The target is the EfeO-type cupredoxin-like domain-containing protein from Phenylobacterium soli: MLVLGALLTVAGCGKPQPRTFTVTIADMAFGPAPADARVGDHIRFVNADMFEHTATARDGAFDLDLAPKASGEAVLSRAGQLAFYCRFHPGMTGVIAVSP

The starting design is an 86-residue minibinder: QKLFRVKFPPGEEIEFDVSEFEEFKIELISEDKDYQRFRVRFKYKGKEYEETVVIRRNYDKSDEEMIEEIKFQIIMVFIKQIRKQQ

Predicted structure:
């Protein structure tokens, strides 16, 4: 009598694949931030302005130089409120709320 | 009342009354070979404000042209801040 012990491994539910959200810079302003960003997601900054800008995290996590019409990407690696700004226009600011 | 209409592709047309901005005072606060940082004080509807802007050096522009560019960029950022609050 062969007793086959089935080892049931509970595979953890796969986490959703990381998403890429776009924040567009136009009219001397960062566009709407995503409302449901999570750690591991990507933010793609697109400079649609005719001026050069940066997307610069206040905590130093990224500093993207964005010539007119250029884009750049950053990974959201920490939960919390991620504040960012443009180094050429410090009054040009944004915030992304990042969930664990 | 002096209304400007400005369109930045692909952005929306922006309309504002330039006469509401008065008493600009522009001070160079730091610079290097590539950039200049300015402190800009002005009045808007009677209230005083202060903003900072960094401009890439352009040796082909006169001082007058640089001053007008600084004012333009400050006004645009400021208008966007005000309109976000509404």

The site consists mostly of loops. The binder's helix 1 lies across target D27, M28, A29, F51, H89 and G91, while its strand 5 meets target E52, F88 and P90. All structures and binding effects here are computed, so they are plausible guesses rather than measurements. Each mutant is built on the current lead, the best design so far.

Q: Binder loop residues P9 and P10 sit by target A48, and helix residue Q73 rests on target M28 and hydrogen-bonds to H89. Would you expect P9→E, P10→Q and Q73→M to loosen the binder's hold?

A: Yes, the predicted hold loosens, and no reliable bound arrangement emerges. Methionine cannot replace that hydrogen bond, and losing the prolines may relax the loop, but these effects cannot be separated.

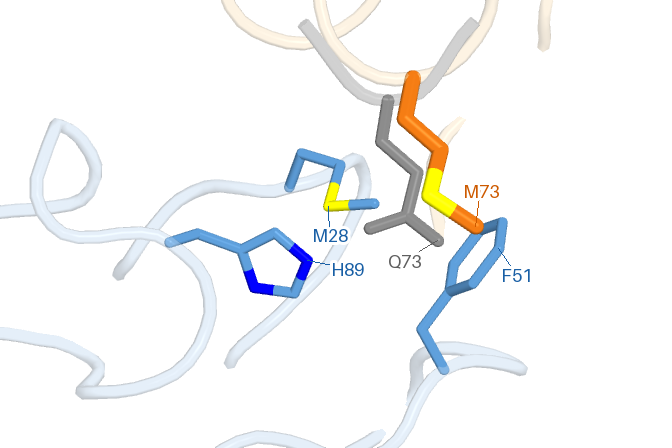
Q73→M laid onto the earlier pose, with the old side chain gray, the new one orange and target M28, F51 and H89 blue. Each close-up shows one of several predicted models, with close polar atoms joined by dashes; some don't hold up in repeat predictions, and the text doesn't count them.

Q: Binder V53, on strand 5, only grazes target F88, H89 and P90. Does V53→S strengthen or weaken the complex?

A: It is predicted to weaken it, leaving the binder's placement uncertain. Valine suits strands better than serine does, so it may support this binding edge.

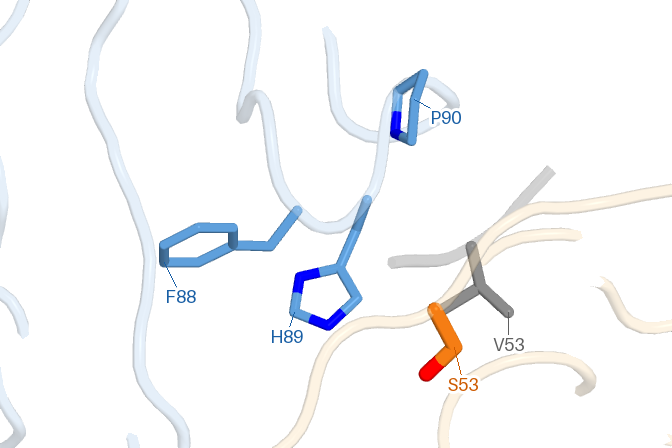
V53→S beside target F88, H89 and P90.

Q: Binder Y35, on strand 4, leans on target F88, while helix residue K80 touches target A29 and forms a salt bridge with D27. Is my colleague right that the Y35→H, K80→N mutant binds more poorly?

A: No, it is predicted to bind far more strongly and becomes the current lead. H35 hydrogen-bonds to target E52, N80 just brushes target A29, and binder E69 gains contact with target F51. The new bond may explain the gain, though neither mutation is tested alone.

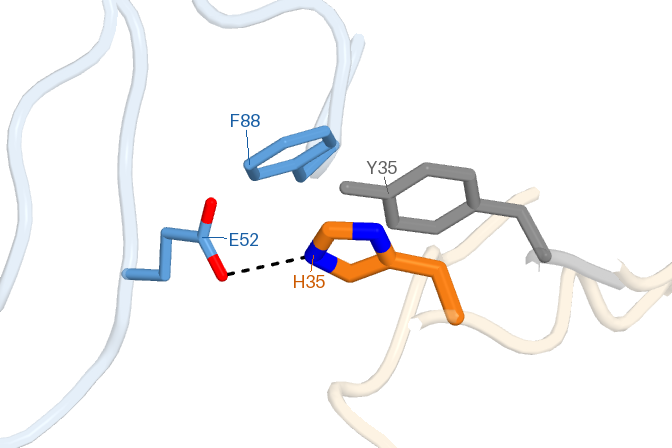
Y35→H with target E52 and F88.

Q: Binder M76, on the helix, lies against target D27 and M28. Would you expect M76→K to loosen the hold?

A: Yes, the modelled hold loosens greatly. K76 forms a salt bridge with target D27, but the binder shifts. Its V54 backbone switches from target F88 to E52, and its H35 loses the bond to E52. A charge pair seems a poor substitute for packing against target M28.

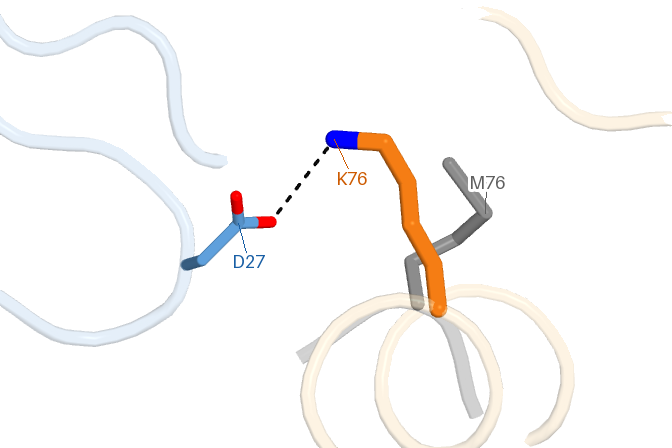
M76→K near target D27, with the old binder laid onto the new pose.

Q: Binder M76 covers target D27 and M28, and its neighbour V77 meets target M28, H89 and G91. Do M76→V and V77→H strengthen or weaken the complex?

A: They weaken it sharply in the prediction, with no dependable pose. Valine may fall short while histidine crowds a snug spot, and either could be responsible.

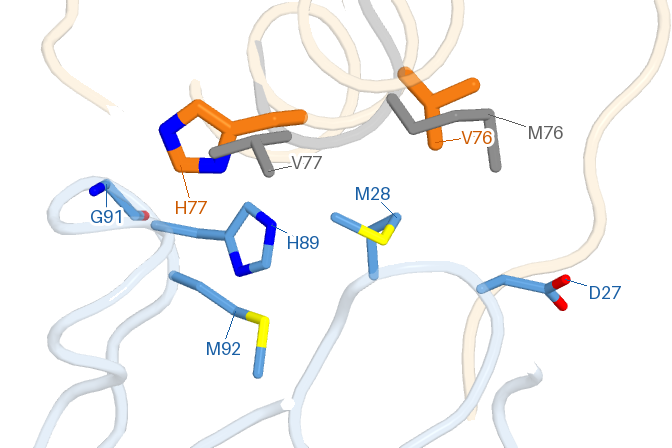
M76→V and V77→H laid onto the earlier pose, with target D27, M28, H89, G91 and M92.

Q: Binder F8, on strand 1, touches target A29. Its R56, on strand 5, pairs with target E52, and its helix residue F72 meets target F51. Does the F8→L, R56→H, F72→I mutant bind more poorly, as my colleague thinks?

A: Yes, computed binding is much poorer. L8 and I72 make no lasting target contact, and H56 trades the salt bridge for a hydrogen bond. The smaller side chains probably give up several useful interactions at once.

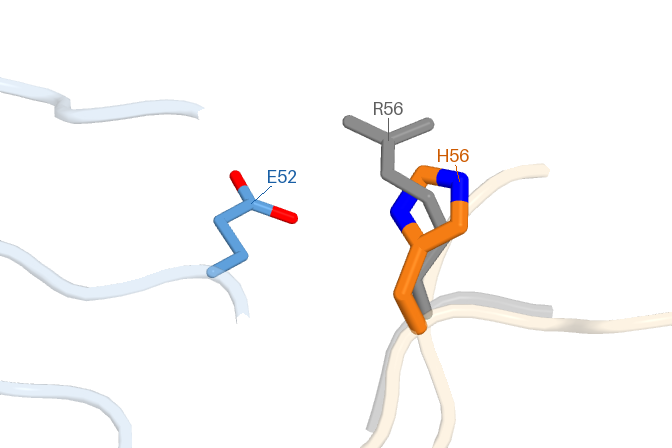
R56→H beside target E52.

Q: Binder F8 rests on target A29. Would you expect F8→Y alone to loosen the hold?

A: Yes, it is predicted to loosen. Y8 only skims target D27 and A29. Contacts along the binder's helix rearrange, with some gained, but its E69 leaves target F51 and its K84 loses a bond to the target T93 backbone. The added hydroxyl may nudge the binder's seating.

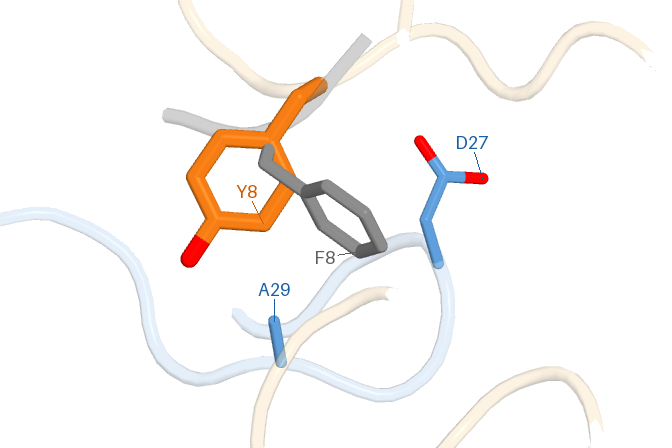
F8→Y with target D27 and A29.

Q: Binder R37, on strand 4, brushes target R87, and its V54 pairs backbones with target F88. Its Q73 touches target M28 and F51 and bonds to H89. Do R37→Q, V54→I and Q73→N strengthen or weaken the complex?

A: They weaken the modelled complex greatly. Q37 loses a faint contact, yet I54 and N73 keep their partners and hydrogen bonds. The contacts do not explain so large a drop.

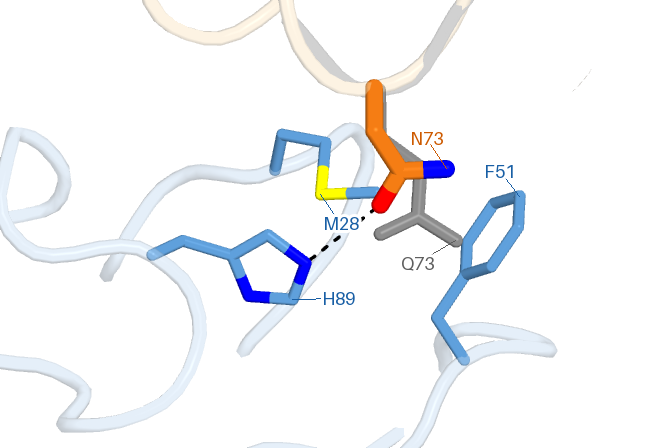
Q73→N among target M28, F51 and H89.

Q: Binder M76 lies on target D27 and M28. My colleague expects the M76→N mutant to bind more poorly. Do you agree?

A: Yes, predicted binding is far weaker. N76 still reaches target M28 but not D27. A short, polar amide probably covers this patch less well than methionine.

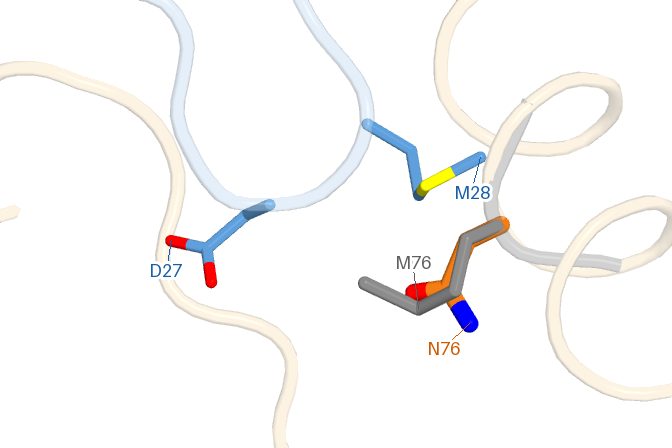
M76→N beside target D27 and M28.

Q: Binder F72 touches target F51, a helical turn from where binder M76 meets target D27 and M28. Would you expect F72→W with M76→T to loosen the hold?

A: No, the predicted hold is about the same, and the current lead stays. T76 touches only target M28, while W72 spans target M28 and F51. The larger ring may make up for the smaller neighbour.

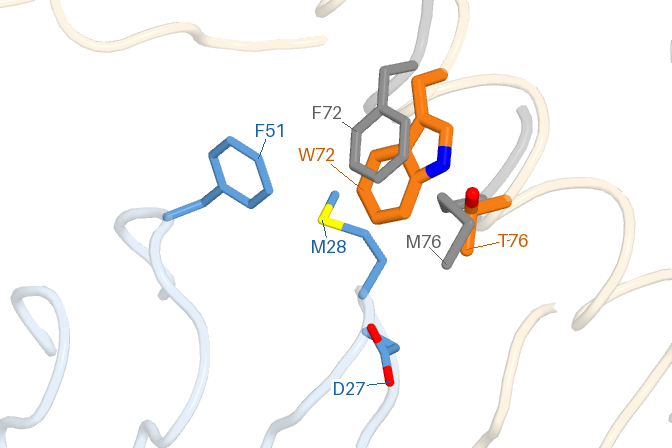
F72→W and M76→T with target D27, M28 and F51.

Q: Binder V54 sits against target F88, their backbones hydrogen-bonded. Does V54→T strengthen or weaken the complex?

A: It is predicted to strengthen it, and this mutant becomes the current lead. T54 keeps both interactions, and binder Q73 adds packing against target H89. Threonine preserves valine's branched shape and may suit the polar surroundings better, though its own contacts show no advantage.

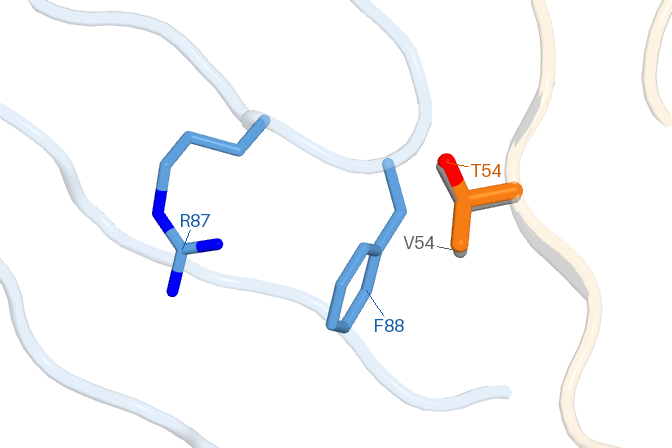
V54→T beside target R87 and F88.

Q: In the current lead, F8 only grazes target D27 and A29, loop residue Y59 has no regular target partner, and F72 meets target F51. Is my colleague right that F8→I, Y59→P and F72→Y make binding poorer?

A: No, computed binding is stronger, and all three carry forward. Y72 stays on target F51, while I8 and P59 make no sustained contact. Binder N80 now hydrogen-bonds to the backbone of target D27 and M28, and binder K84 adds a bond to target T93, though some packing is lost elsewhere. The helix may sit better, but no single mutation can claim the credit.

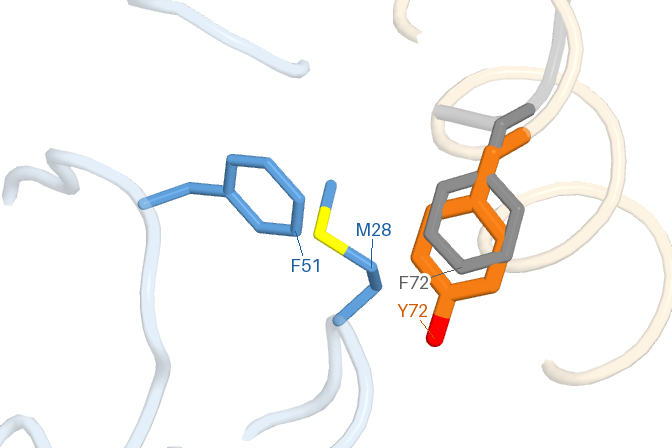
F72→Y with target M28 and F51.

Q: Binder M76 still covers target D27 and M28. Would you expect M76→A to loosen the hold?

A: Yes, the predicted hold is much looser. A76 touches only target M28, and binder N80 and K84 lose bonds to the backbone of target M28 and T93, respectively. Methionine's bulk probably helps seat the helix.

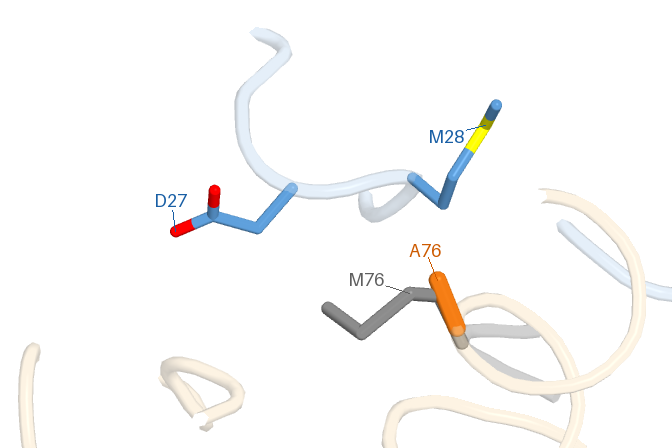
M76→A beside target D27 and M28.

Q: Binder I14, on strand 2, now has no stable target contact. Its R56 pairs with target E52, and its M76 covers target D27 and M28. Do I14→F, R56→K and M76→K strengthen or weaken the complex?

A: They weaken the computed complex severely. None of the new side chains engages the target consistently. Lysine at 76 is a likely cause, given its earlier effect alone, though the lost salt bridge may contribute.

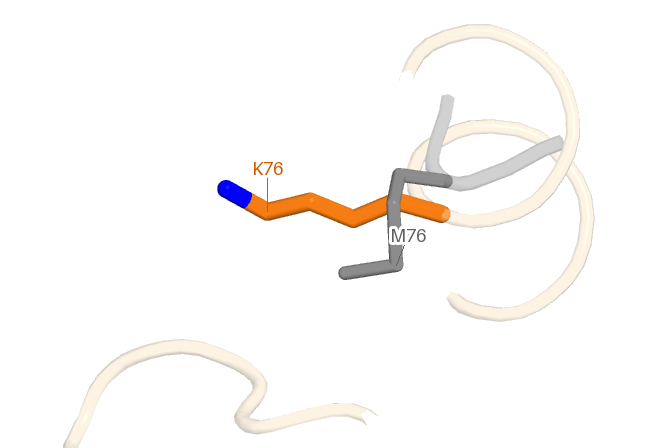
M76→K with the old binder laid onto the new pose and no target residue close enough to draw.

Q: Binder K7, on strand 1, brushes target D27, its T54 pairs with target F88, and its V77 touches target M28 and G91. My colleague thinks the K7→D, T54→L, V77→D mutant binds more poorly. What is your opinion?

A: The prediction agrees: binding is far poorer, with no trustworthy pose. The aspartates may repel target D27 or bury a charge against target M28, and leucine may suit the strand less well.

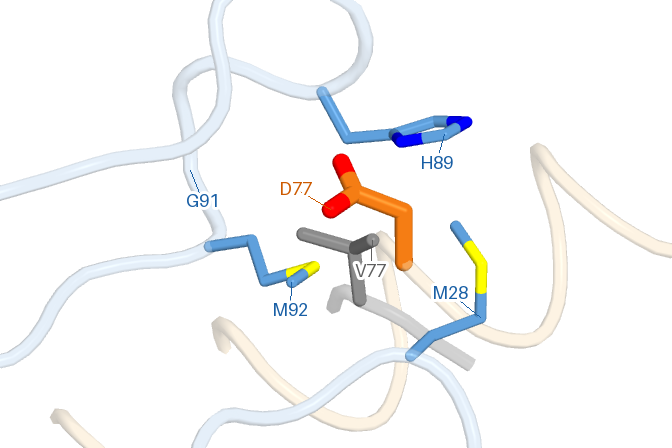
V77→D with target M28, H89, G91 and M92.

Q: Binder R56 forms a salt bridge with target E52, and binder M76 rests on target D27 and M28. Would you expect just R56→K and M76→K to loosen the hold?

A: Yes, the modelled hold loosens greatly, and the binder finds no clear placement. The lysines are therefore damaging even without I14→F, probably in part through lost packing on target M28.

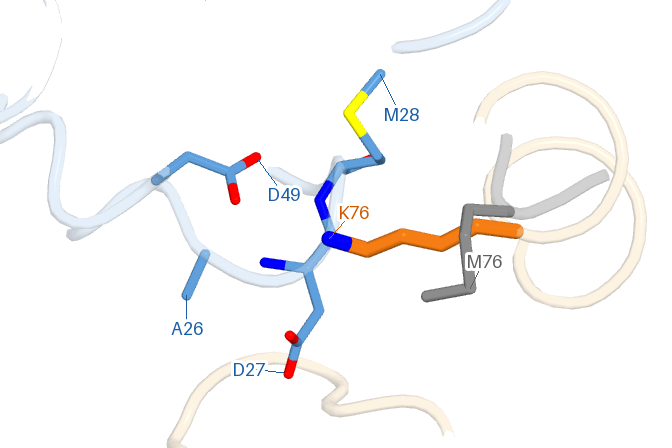
M76→K laid onto the earlier pose, with target A26, D27, M28 and D49.

The best design overall carries F8→I, Y35→H, V54→T, Y59→P, F72→Y and K80→N. It is predicted to bind far better than the start, with a confidently modelled interface.

Its sequence is: QKLFRVKIPPGEEIEFDVSEFEEFKIELISEDKDHQRFRVRFKYKGKEYEETVTIRRNPDKSDEEMIEEIKYQIIMVFINQIRKQQ

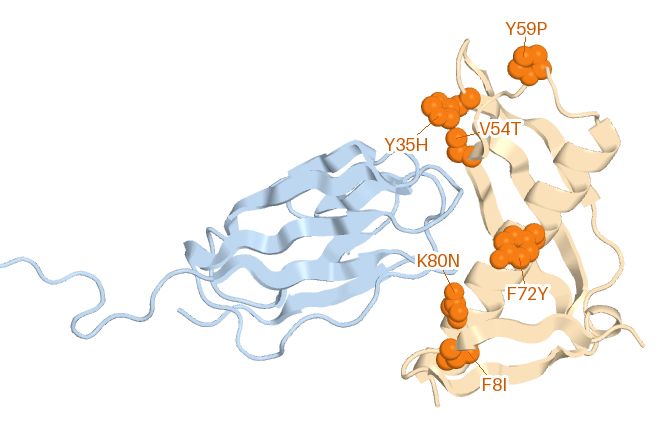
The final complex, with the target pale blue, the binder pale orange and side chains that differ from the start as orange spheres.

The predictions favor a helix that covers target M28 and F51. On the binder, that means an aromatic ring at 72, methionine at 76 and a compact nonpolar residue such as valine at 77, with Q73 bonding to target H89. Further along, binder N80 and K84 offer hydrogen bonds to the target backbone. On the binder's sheet, the predictions favor threonine at 54, pairing backbones with target F88, and H35 and R56 both engaging target E52.

They disfavor lysine at binder position 76, despite the nearby target D27. Short residues there also fare badly, except for threonine accompanied by W72. Serine at 53 and tyrosine at 8 each reduce predicted binding alone. Histidine or aspartate at 77 and replacements for R56 also look risky, although that evidence comes only from combined mutations.